# Side-chain replacements in an antibody Fv against a DUF3862 domain-containing protein

A surface made of β-strands and short loops can present a binder with two kinds of chemistry at once. The site considered here, on a DUF3862 domain-containing protein from Betaproteobacteria, mixed leucines and valines with acidic, amide and hydroxyl side chains. The problem was to cover the nonpolar groups without leaving their polar neighbors short of hydrogen-bond partners.

Target sequence: MSFRSAVLACSALWLAACGSPLSMENYNKLKVGQSFDEVKQVIGEPARCDETLGVRSCQWGDEQRGISVNFVGGQVLLLSAKNLK

Starting Fv: VH: QVQLQQSGPRLVRPSQTLSLTCAISGDSLSNKVEIVSWIRQSPSRGLEWLGRTIYSSKVLNDYAVSVKSRITVNPDTSRNQFTLQLNSVTPEDTALYYCARERVTDGKFSPGNLAYWGQGTLVTVSS VL: QSALTQPASVSGSPGQSITISCTGTSSSDIEDDYVNWYQQHPDKAPKVLLYEVSKRPSGVSSRFSGSKSGNTASLTISGLQAEDQADYHCSSAVGPKQLVFGGGTKLTVL

Folding the sequences together gives this model.
């Protein structure tokens, strides 16, 4: 198995085994004014982001279960959670 | 219910500064996040976005390119107000001026969704 | 000239459907899915009808629907009523941090 394949397998296994840290406990650690990196340290990588009019909108999870964050100027503007444990 | 109430002069002389106030009632601005825009309307230009203030952990202002050199919008959270200043006005600045506020839907702003509007202030610029 | 082009006027009879277009210019594209539509009756402030192309705020009739294909967004009003006679405006982001309105469309109900 190539080094690249082994690395990808370990990364995929860790993500699958740990799952997304989308919980009310982690959501409650998020605050208005945090940076994008600070948010990622708590809940990991978003599923998607887009930006218009200088507002970056990111989604962790999906519309059924997840966390939504608006960022402006690199900082959290508004947060919401839906159907978290 | 959120309401926006506008005030300011209806007649301004050329070269002076137009100053308008938008008061938000129904919610407090302190510890709140707001995005407030100013828009004007005239028969020749229709609706024209002038700028916005994003009030959060910090204040960010964005202005339309056409007026950027002459415009300022200032929040005053102790008075639940936003103030528009437009310097060096000419008769071409004669218009009906609105303030508008974005709505939060599903816990987030939808950029450009101006869901709450003031009643409008007609400003005439003439000698 | 606005960066968003709308027809100056449209007309229809009660019960019919009409569509109002909103098109970006060759130098201005409609940003993503953040097109909004506003209705404005005489002497009134605009009222948002649709946001994010096709989403209706609470209290807006399902007779109002929206779509977007390429650089053109469309507002459709079905089951036209006399009360629909008004001005209609689209808006979108055109470039970074610049919100623009279309020129507006006067709807006449005959």
């Amino acid at each position: 198995m190539s080094f690249r394949s082994a690395v990808l397998a370990c990364s995929a296994l860790w993500l699958a085994a740990c799952g997304s840290p989308l919980s009310m406990e982690n959501y409650n650690k998020l605050k208005v004014g945090q940076s994008f990196d600070e948010v990622k340290q708590v809940i990991g990588e978003p599923a998607r982001c887009d930006e218009t009019l200088g507002v970056r909108s990111c989604q962790w999870g999906d519309e059924q279960r997840g966390i939504s964050v608006n960022f402006v100027g690199g900082q959290v503007l508004l947060l919401s959670a839906k159907n978290l444990k | 219910q959120v309401q926006l109430q506008q005030s300011g002069p209806r007649l301004v002389r050329p070269s002076q500064t137009l100053s308008l106030t938008c008061a938000i009632s129904g919610d407090s601005l302190s510890n709140k996040v707001e995005i407030v825009s100013w828009i004007r309307q005239s028969p020749s230009r229709g609706l024209e976005w002038l700028g916005r203030t994003i009030y959060s952990s910090k204040v960010l202002n964005d202005y339309a390119v056409s007026v950027k050199s002459r415009i300022t919008v200032n929040p005053d959270t102790s008075r639940n107000q936003f103030t528009l200043q437009l310097n060096s006005v000419t008769p071409e600045d004669t218009a009906l001026y609105y303030c508008a506020r974005e709505r939060v839907t599903d816990g987030k702003f939808s950029p450009g969704n101006l869901a709450y509007w003031g009643q409008g202030t007609l400003v005439t610029v003439s000698s | 000239q606005s960066a968003l082009t709308q027809p100056a006027s449209v007309s229809g009879s009660p019960g019919q459907s009409i569509t109002i277009s909103c098109t970006g210019t060759s130098s201005s594209d409609i940003e993503d899915d953040y097109v909004n539509w506003y209705q404005q009756h005489p002497d009134k402030a605009p009222k948002v009808l649709l946001y994010e192309v096709s989403k209706r705020p609470s209290g807006v009739s399902s007779r109002f629907s929206g779509s977007k294909s390429g650089n053109t967004a469309s507002l459709t009003i079905s089951g036209l009523q006399a009360e629909d006679q008004a001005d209609y405006h689209c808006s979108s982001a055109v470039g970074p941090k610049q919100l623009v309105f279309g020129g507006g469309t006067k709807l006449t109900v005959l």

All structures and changes in binding came from computation, not measurement. Binder residues are marked VH or VL and numbered sequentially along each chain. Each step was compared with the parent sequence, meaning the best design up to that point.

Step 1. VH Ser56Lys and Ser57Lys replaced two CDR-H2 serines that grazed target Leu77 and Gly33, respectively. Per the model, binding moved sharply downward, and the parent sequence was kept. No reliable pose emerged, so the new contacts were unknown. Two long, positively charged side chains may have been hard to accommodate beside this largely nonpolar surface.

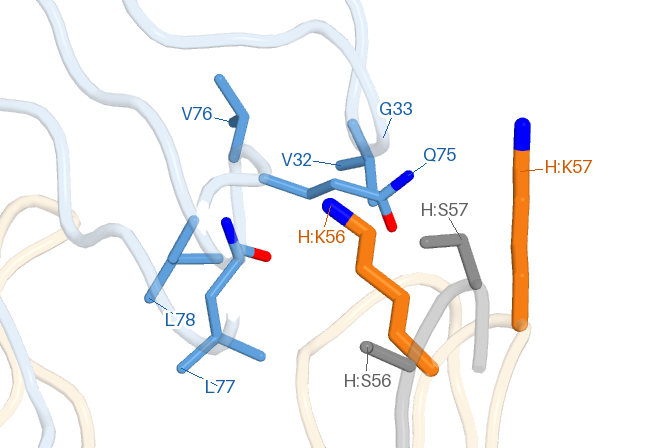
VH Ser56Lys and Ser57Lys are overlaid on the parent pose near target Gly33 and Leu77, with old side chains gray, new ones orange and target residues blue. Dashes in these pictures mark polar contacts in a single prediction; the description keeps to bonds found in a majority of the models.

Step 2. VH Lys108Arg and Phe109Ile altered CDR-H3. The lysine had brushed target Gln59, Ser68, Asn70 and Leu78, while the phenylalanine lay against target Leu77 and Leu78 and hydrogen-bonded through its backbone to Asn70. For this pair, predicted binding was about steady, and neither replacement was retained. The arginine rested on target Ser68, and the isoleucine preserved the ring's contacts while adding packing on Asn70. Conserving charge at one position and nonpolar character at the other probably left little net difference.

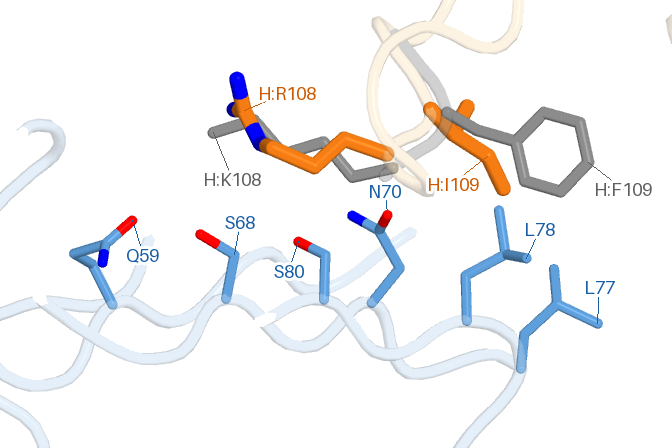
VH Lys108Arg and Phe109Ile are shown with target Ser68, Asn70, Leu77 and Leu78.

Step 3. VH Phe109Leu, made alone, replaced the same ring over target Leu77 and Leu78. In this binder, the replacement boosted predicted binding, and it entered the parent sequence. The leucine kept the backbone hydrogen bond to target Asn70 but now leaned on Val55. Its shape may have suited this spot better than a rigid ring or a β-branched isoleucine.

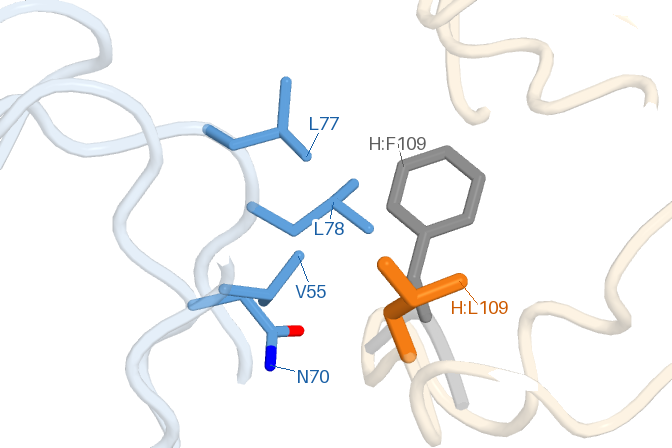
VH Phe109Leu is shown among target Val55, Asn70, Leu77 and Leu78.

Step 4. VH Lys58Met and Leu60Phe changed CDR-H2, where the lysine hydrogen-bonded to target Gln75 and the leucine touched Val72. The modelled effect on binding was favorable, and both were carried forward. The methionine lay along target Gln75, and the phenylalanine covered both Val72 and Gly73. Elsewhere, VH Leu109 gained packing on target Asn70 and Leu78 as VH Val104 left the latter. Broader nonpolar coverage plausibly outweighed the lost hydrogen bond, although neither replacement could be credited separately.

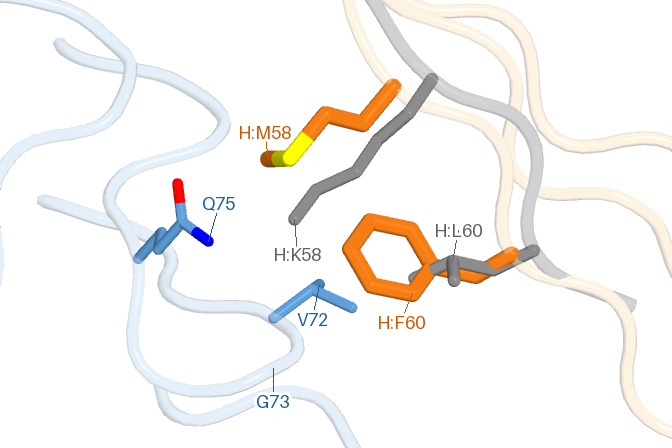
VH Lys58Met and Leu60Phe appear beside target Val72, Gly73 and Gln75.

Step 5. VH Val33Ile enlarged a CDR-H1 residue resting on target Leu77 and Leu78, and VH Gly107Asp added a side chain where CDR-H3 skimmed target Asn70, Leu78, Leu79 and Ser80. Per the model, binding moved neither clearly up nor down, so the parent sequence stood. The isoleucine kept the valine's partners. The aspartate packed against target Ser80 and made a backbone hydrogen bond to it, while VH Asp106 lost its own bond to that serine. Such exchanges may have roughly cancelled.

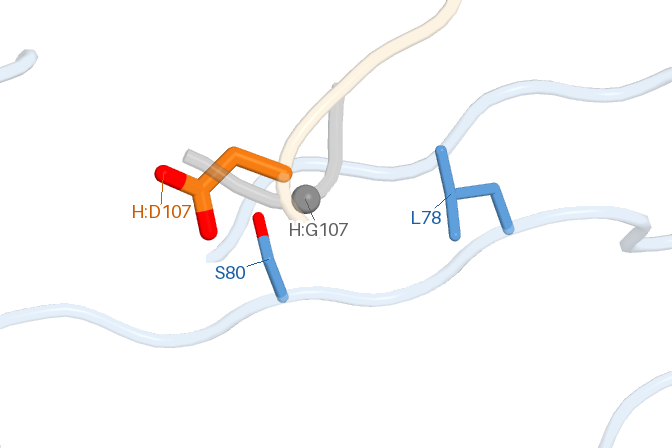
VH Gly107Asp is shown with target Leu78 and Ser80.

Step 6. VH Gly107Tyr replaced that same glycine, while VH Leu109Ala shortened the side chain lying on target Asn70 and Leu78. For this pair, computed binding was much lower, and both were discarded. The tyrosine reached target Ser80, but the alanine retained only the backbone bond to Asn70, and VH Asp106 and Lys108 lost contacts. Removing the leucine's packing was a likely cost, though a bulky residue in place of glycine could also have strained the loop.

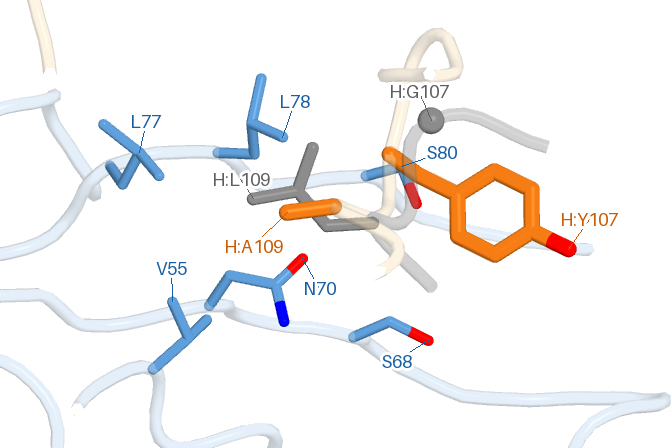
VH Gly107Tyr and Leu109Ala appear with target Val55, Asn70, Leu78 and Ser80.

Step 7. VH Pro111His was combined with VL Tyr34Arg. The CDR-H3 proline sat against target Thr52, Leu53 and Val55, and the CDR-L1 tyrosine touched target Thr52 and hydrogen-bonded to Asp50. The pair reduced predicted binding and was not kept. The Fv adopted a different pose, with both new residues hydrogen-bonded to target Ser80 and the arginine against the like-charged target Lys82. The more polar side chains apparently could not reproduce the original fit.

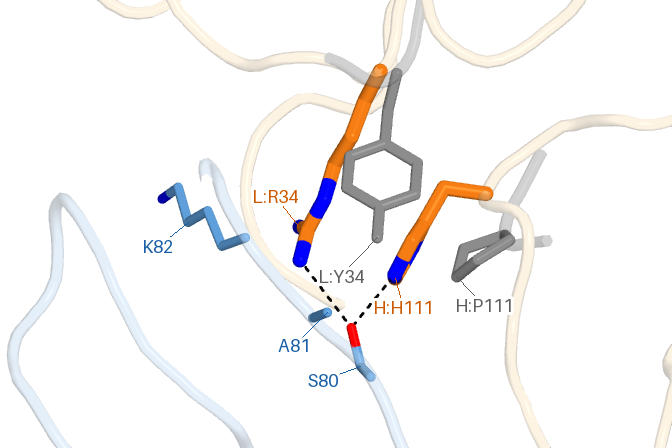
VH Pro111His and VL Tyr34Arg are shown near target Ser80 and Lys82, with the parent binder overlaid on the new pose.

Step 8. VH Arg52His replaced a CDR-H2 arginine that lay against target Leu53 and hydrogen-bonded to its backbone. The effect on modelled binding was detrimental, and the arginine stayed. Histidine made both kinds of contact too, so the contacts alone did not explain the loss. Arginine's longer reach may have allowed better geometry.

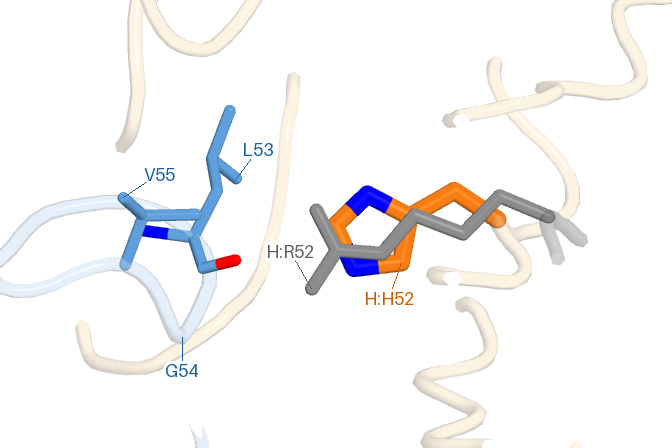
VH Arg52His appears beside target Leu53, Gly54 and Val55.

Step 9. VL Lys97Gly removed a CDR-L3 side chain that rested on target Gly54. Per the model, binding moved steeply downward, and the replacement was rejected. The glycine made no lasting target contact, and VL Tyr34 lost its hydrogen bond to target Asp50. Lost packing and a more flexible loop may together have unsettled the VL side of the interface.

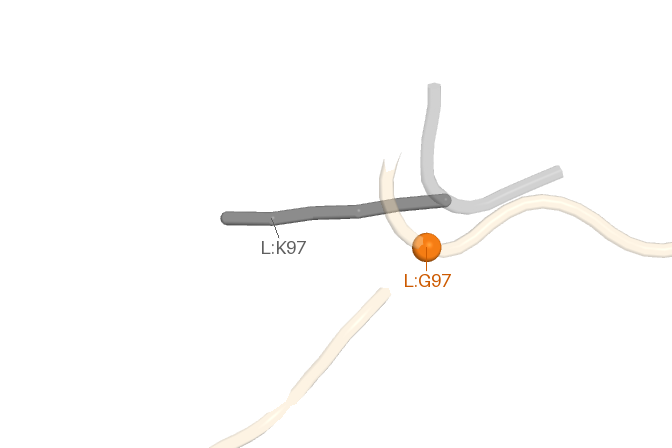
VL Lys97Gly is shown with the parent binder overlaid on the new pose and no target residue near enough to draw.

Step 10. VH Phe60Glu exchanged the ring covering target Val72 and Gly73 for a carboxylate. Predicted binding to the target was far lower, so phenylalanine was retained. The glutamate scarcely reached target Val72, and VH Leu109 lost its packing on target Asn70 and Leu78. A charged group is costly to strip of water, and this nonpolar patch presumably offered little in return.

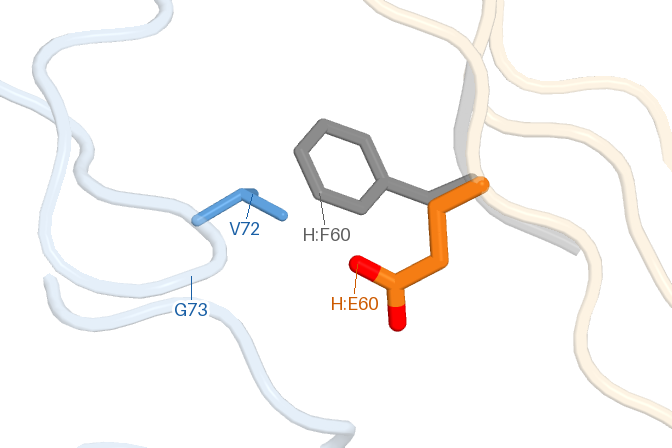
VH Phe60Glu is shown with target Val72 and Gly73.

Step 11. VL Ala93Trp enlarged a CDR-L3 residue whose methyl group touched target Leu53. In this binder, the replacement greatly reduced computed binding and was dropped. The pose changed, placing the tryptophan against target Lys31. The original arrangement probably had no room for an indole ring.

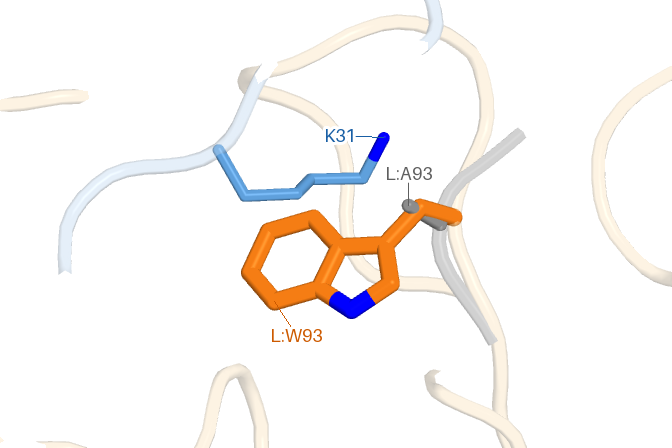
VL Ala93Trp appears near target Lys31, with the parent binder overlaid on the new pose.

Step 12. VH Arg52Leu replaced the arginine bonded to the backbone of target Leu53, and VL Glu31Ile replaced a CDR-L1 residue in glancing contact with target Glu51 and Thr52. The predicted effect on binding was strongly detrimental, and neither was kept. The leucine still touched target Leu53 but could not supply the hydrogen bond, the isoleucine found no stable partner, and VL Lys97 left target Gly54. The missing bond was a plausible cause, but the pairing left this uncertain.

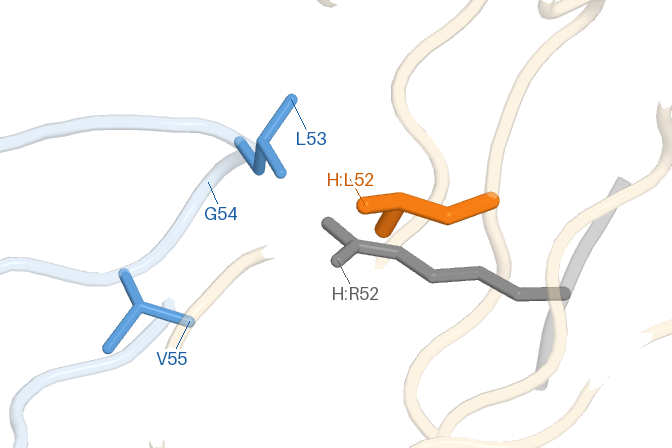
VH Arg52Leu is shown beside target Leu53, Gly54 and Val55.

Step 13. VH Arg52Ser shortened the same arginine at target Leu53, while VL Tyr34Phe removed the hydroxyl from the tyrosine bonded to target Asp50. Per the model, binding moved far downward, leaving the parent sequence unchanged. The variant could not be placed with confidence. Two polar attachments may have been lost at once, although their shares could not be separated.

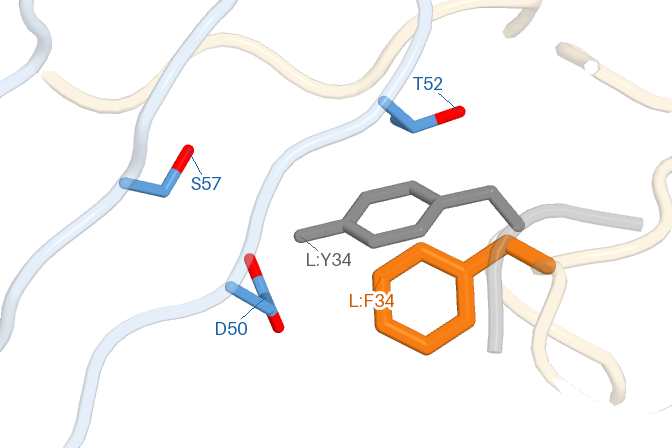
VL Tyr34Phe is overlaid on the parent pose near target Asp50, Thr52 and Ser57.

Step 14. VH Leu109Tyr put a phenol ring where leucine met target Asn70 and Leu78. For this replacement, predicted binding was much lower, and leucine remained. No dependable pose was obtained. Since phenylalanine had been accommodated here in an earlier parent sequence, the hydroxyl's added length and polarity were likelier causes than the ring alone.

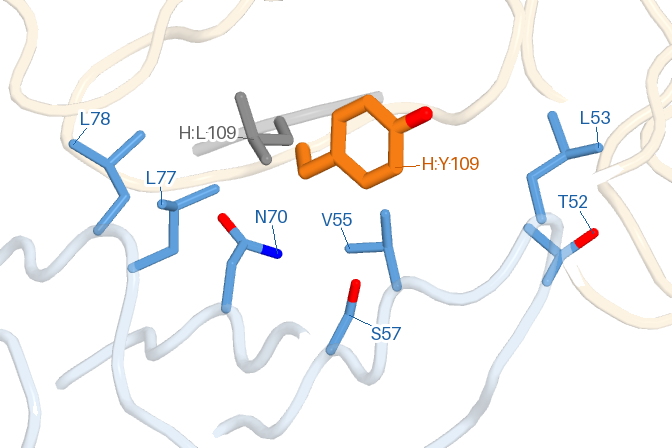
VH Leu109Tyr is overlaid on the parent pose among target Val55, Asn70, Leu77 and Leu78.

Step 15. VH Lys32Gly in CDR-H1 and VH Thr105Ile in CDR-H3 replaced two residues with no persistent target contact. The pair boosted modelled binding and joined the parent sequence. Neither new residue settled against the target, so direct contacts did not explain the gain. However, VH Met58 now reached target Leu77 and VH Val104 returned to target Leu78, while VH Asp106 lost its backbone bond to target Ser80. One or both replacements may have adjusted the loop conformations.

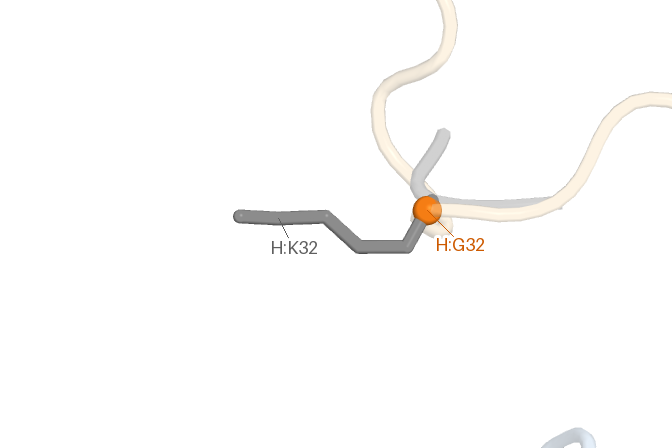
VH Lys32Gly is shown with no target residue near enough to draw.

Step 16. VH Val59Trp changed a CDR-H2 residue without a steady target partner, and VL Lys97Thr changed the lysine resting on target Gly54. The computed effect on binding was severely detrimental, and both were rejected. The pose was too uncertain to assign contacts. Loss of the lysine would have been consistent with step 9, but the bulky tryptophan might also have contributed.

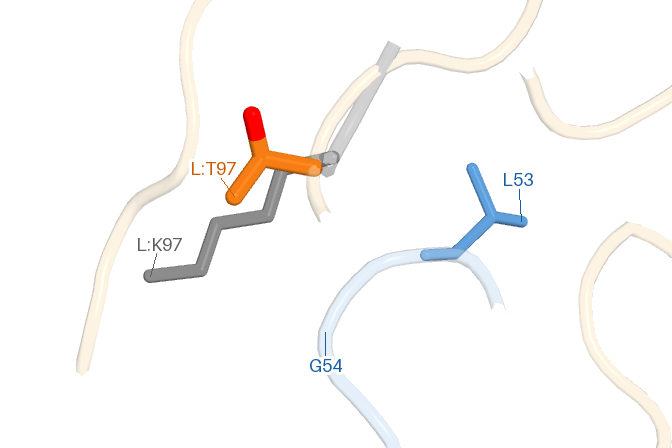
VL Lys97Thr is overlaid on the parent pose near target Leu53 and Gly54.

The best design was that of step 15, which carried VH Lys32Gly, Lys58Met, Leu60Phe, Thr105Ile and Phe109Leu. Its predicted binding was far better than that of the starting Fv, and its interface was modelled with confidence.

Final Fv: VH: QVQLQQSGPRLVRPSQTLSLTCAISGDSLSNGVEIVSWIRQSPSRGLEWLGRTIYSSMVFNDYAVSVKSRITVNPDTSRNQFTLQLNSVTPEDTALYYCARERVIDGKLSPGNLAYWGQGTLVTVSS VL: QSALTQPASVSGSPGQSITISCTGTSSSDIEDDYVNWYQQHPDKAPKVLLYEVSKRPSGVSSRFSGSKSGNTASLTISGLQAEDQADYHCSSAVGPKQLVFGGGTKLTVL

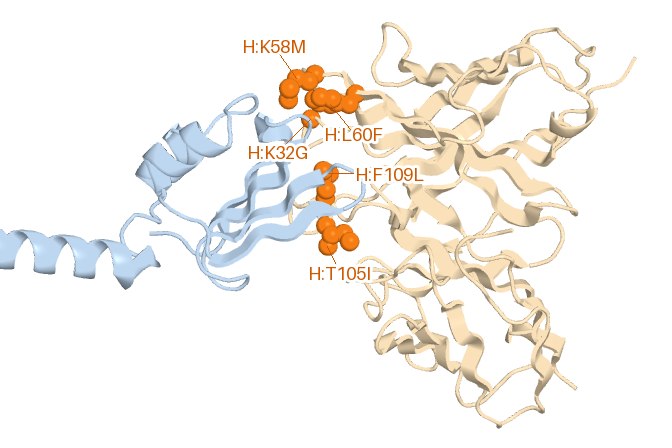
The final complex is shown with the target pale blue, the binder pale orange and the side chains that differ from the start as orange spheres.

Overall, the predictions favored uncharged, nonpolar cover for the target's exposed valines and leucines. This meant leucine at VH 109 against target Val55, Asn70 and Leu78, methionine at VH 58 along target Gln75 and Leu77, and phenylalanine at VH 60 over target Val72 and Gly73. VH Val33, Ile54 and Val104 completed that surface, and VH Gly32 with Ile105 appeared to help indirectly.

Around the target's Leu53 loop, the predictions favored keeping VH Arg52 for its bond to the backbone, VL Lys97 against target Gly54, and a small residue at VL 93. They also favored VH Pro111 and the bond from VL Tyr34 to target Asp50, although those two positions were changed only in paired replacements. The clearest things to avoid were a carboxylate at VH 60, tyrosine at VH 109, a large ring at VL 93, shorter side chains at VH 52 or VL 97, and paired lysines at VH 56 and 57.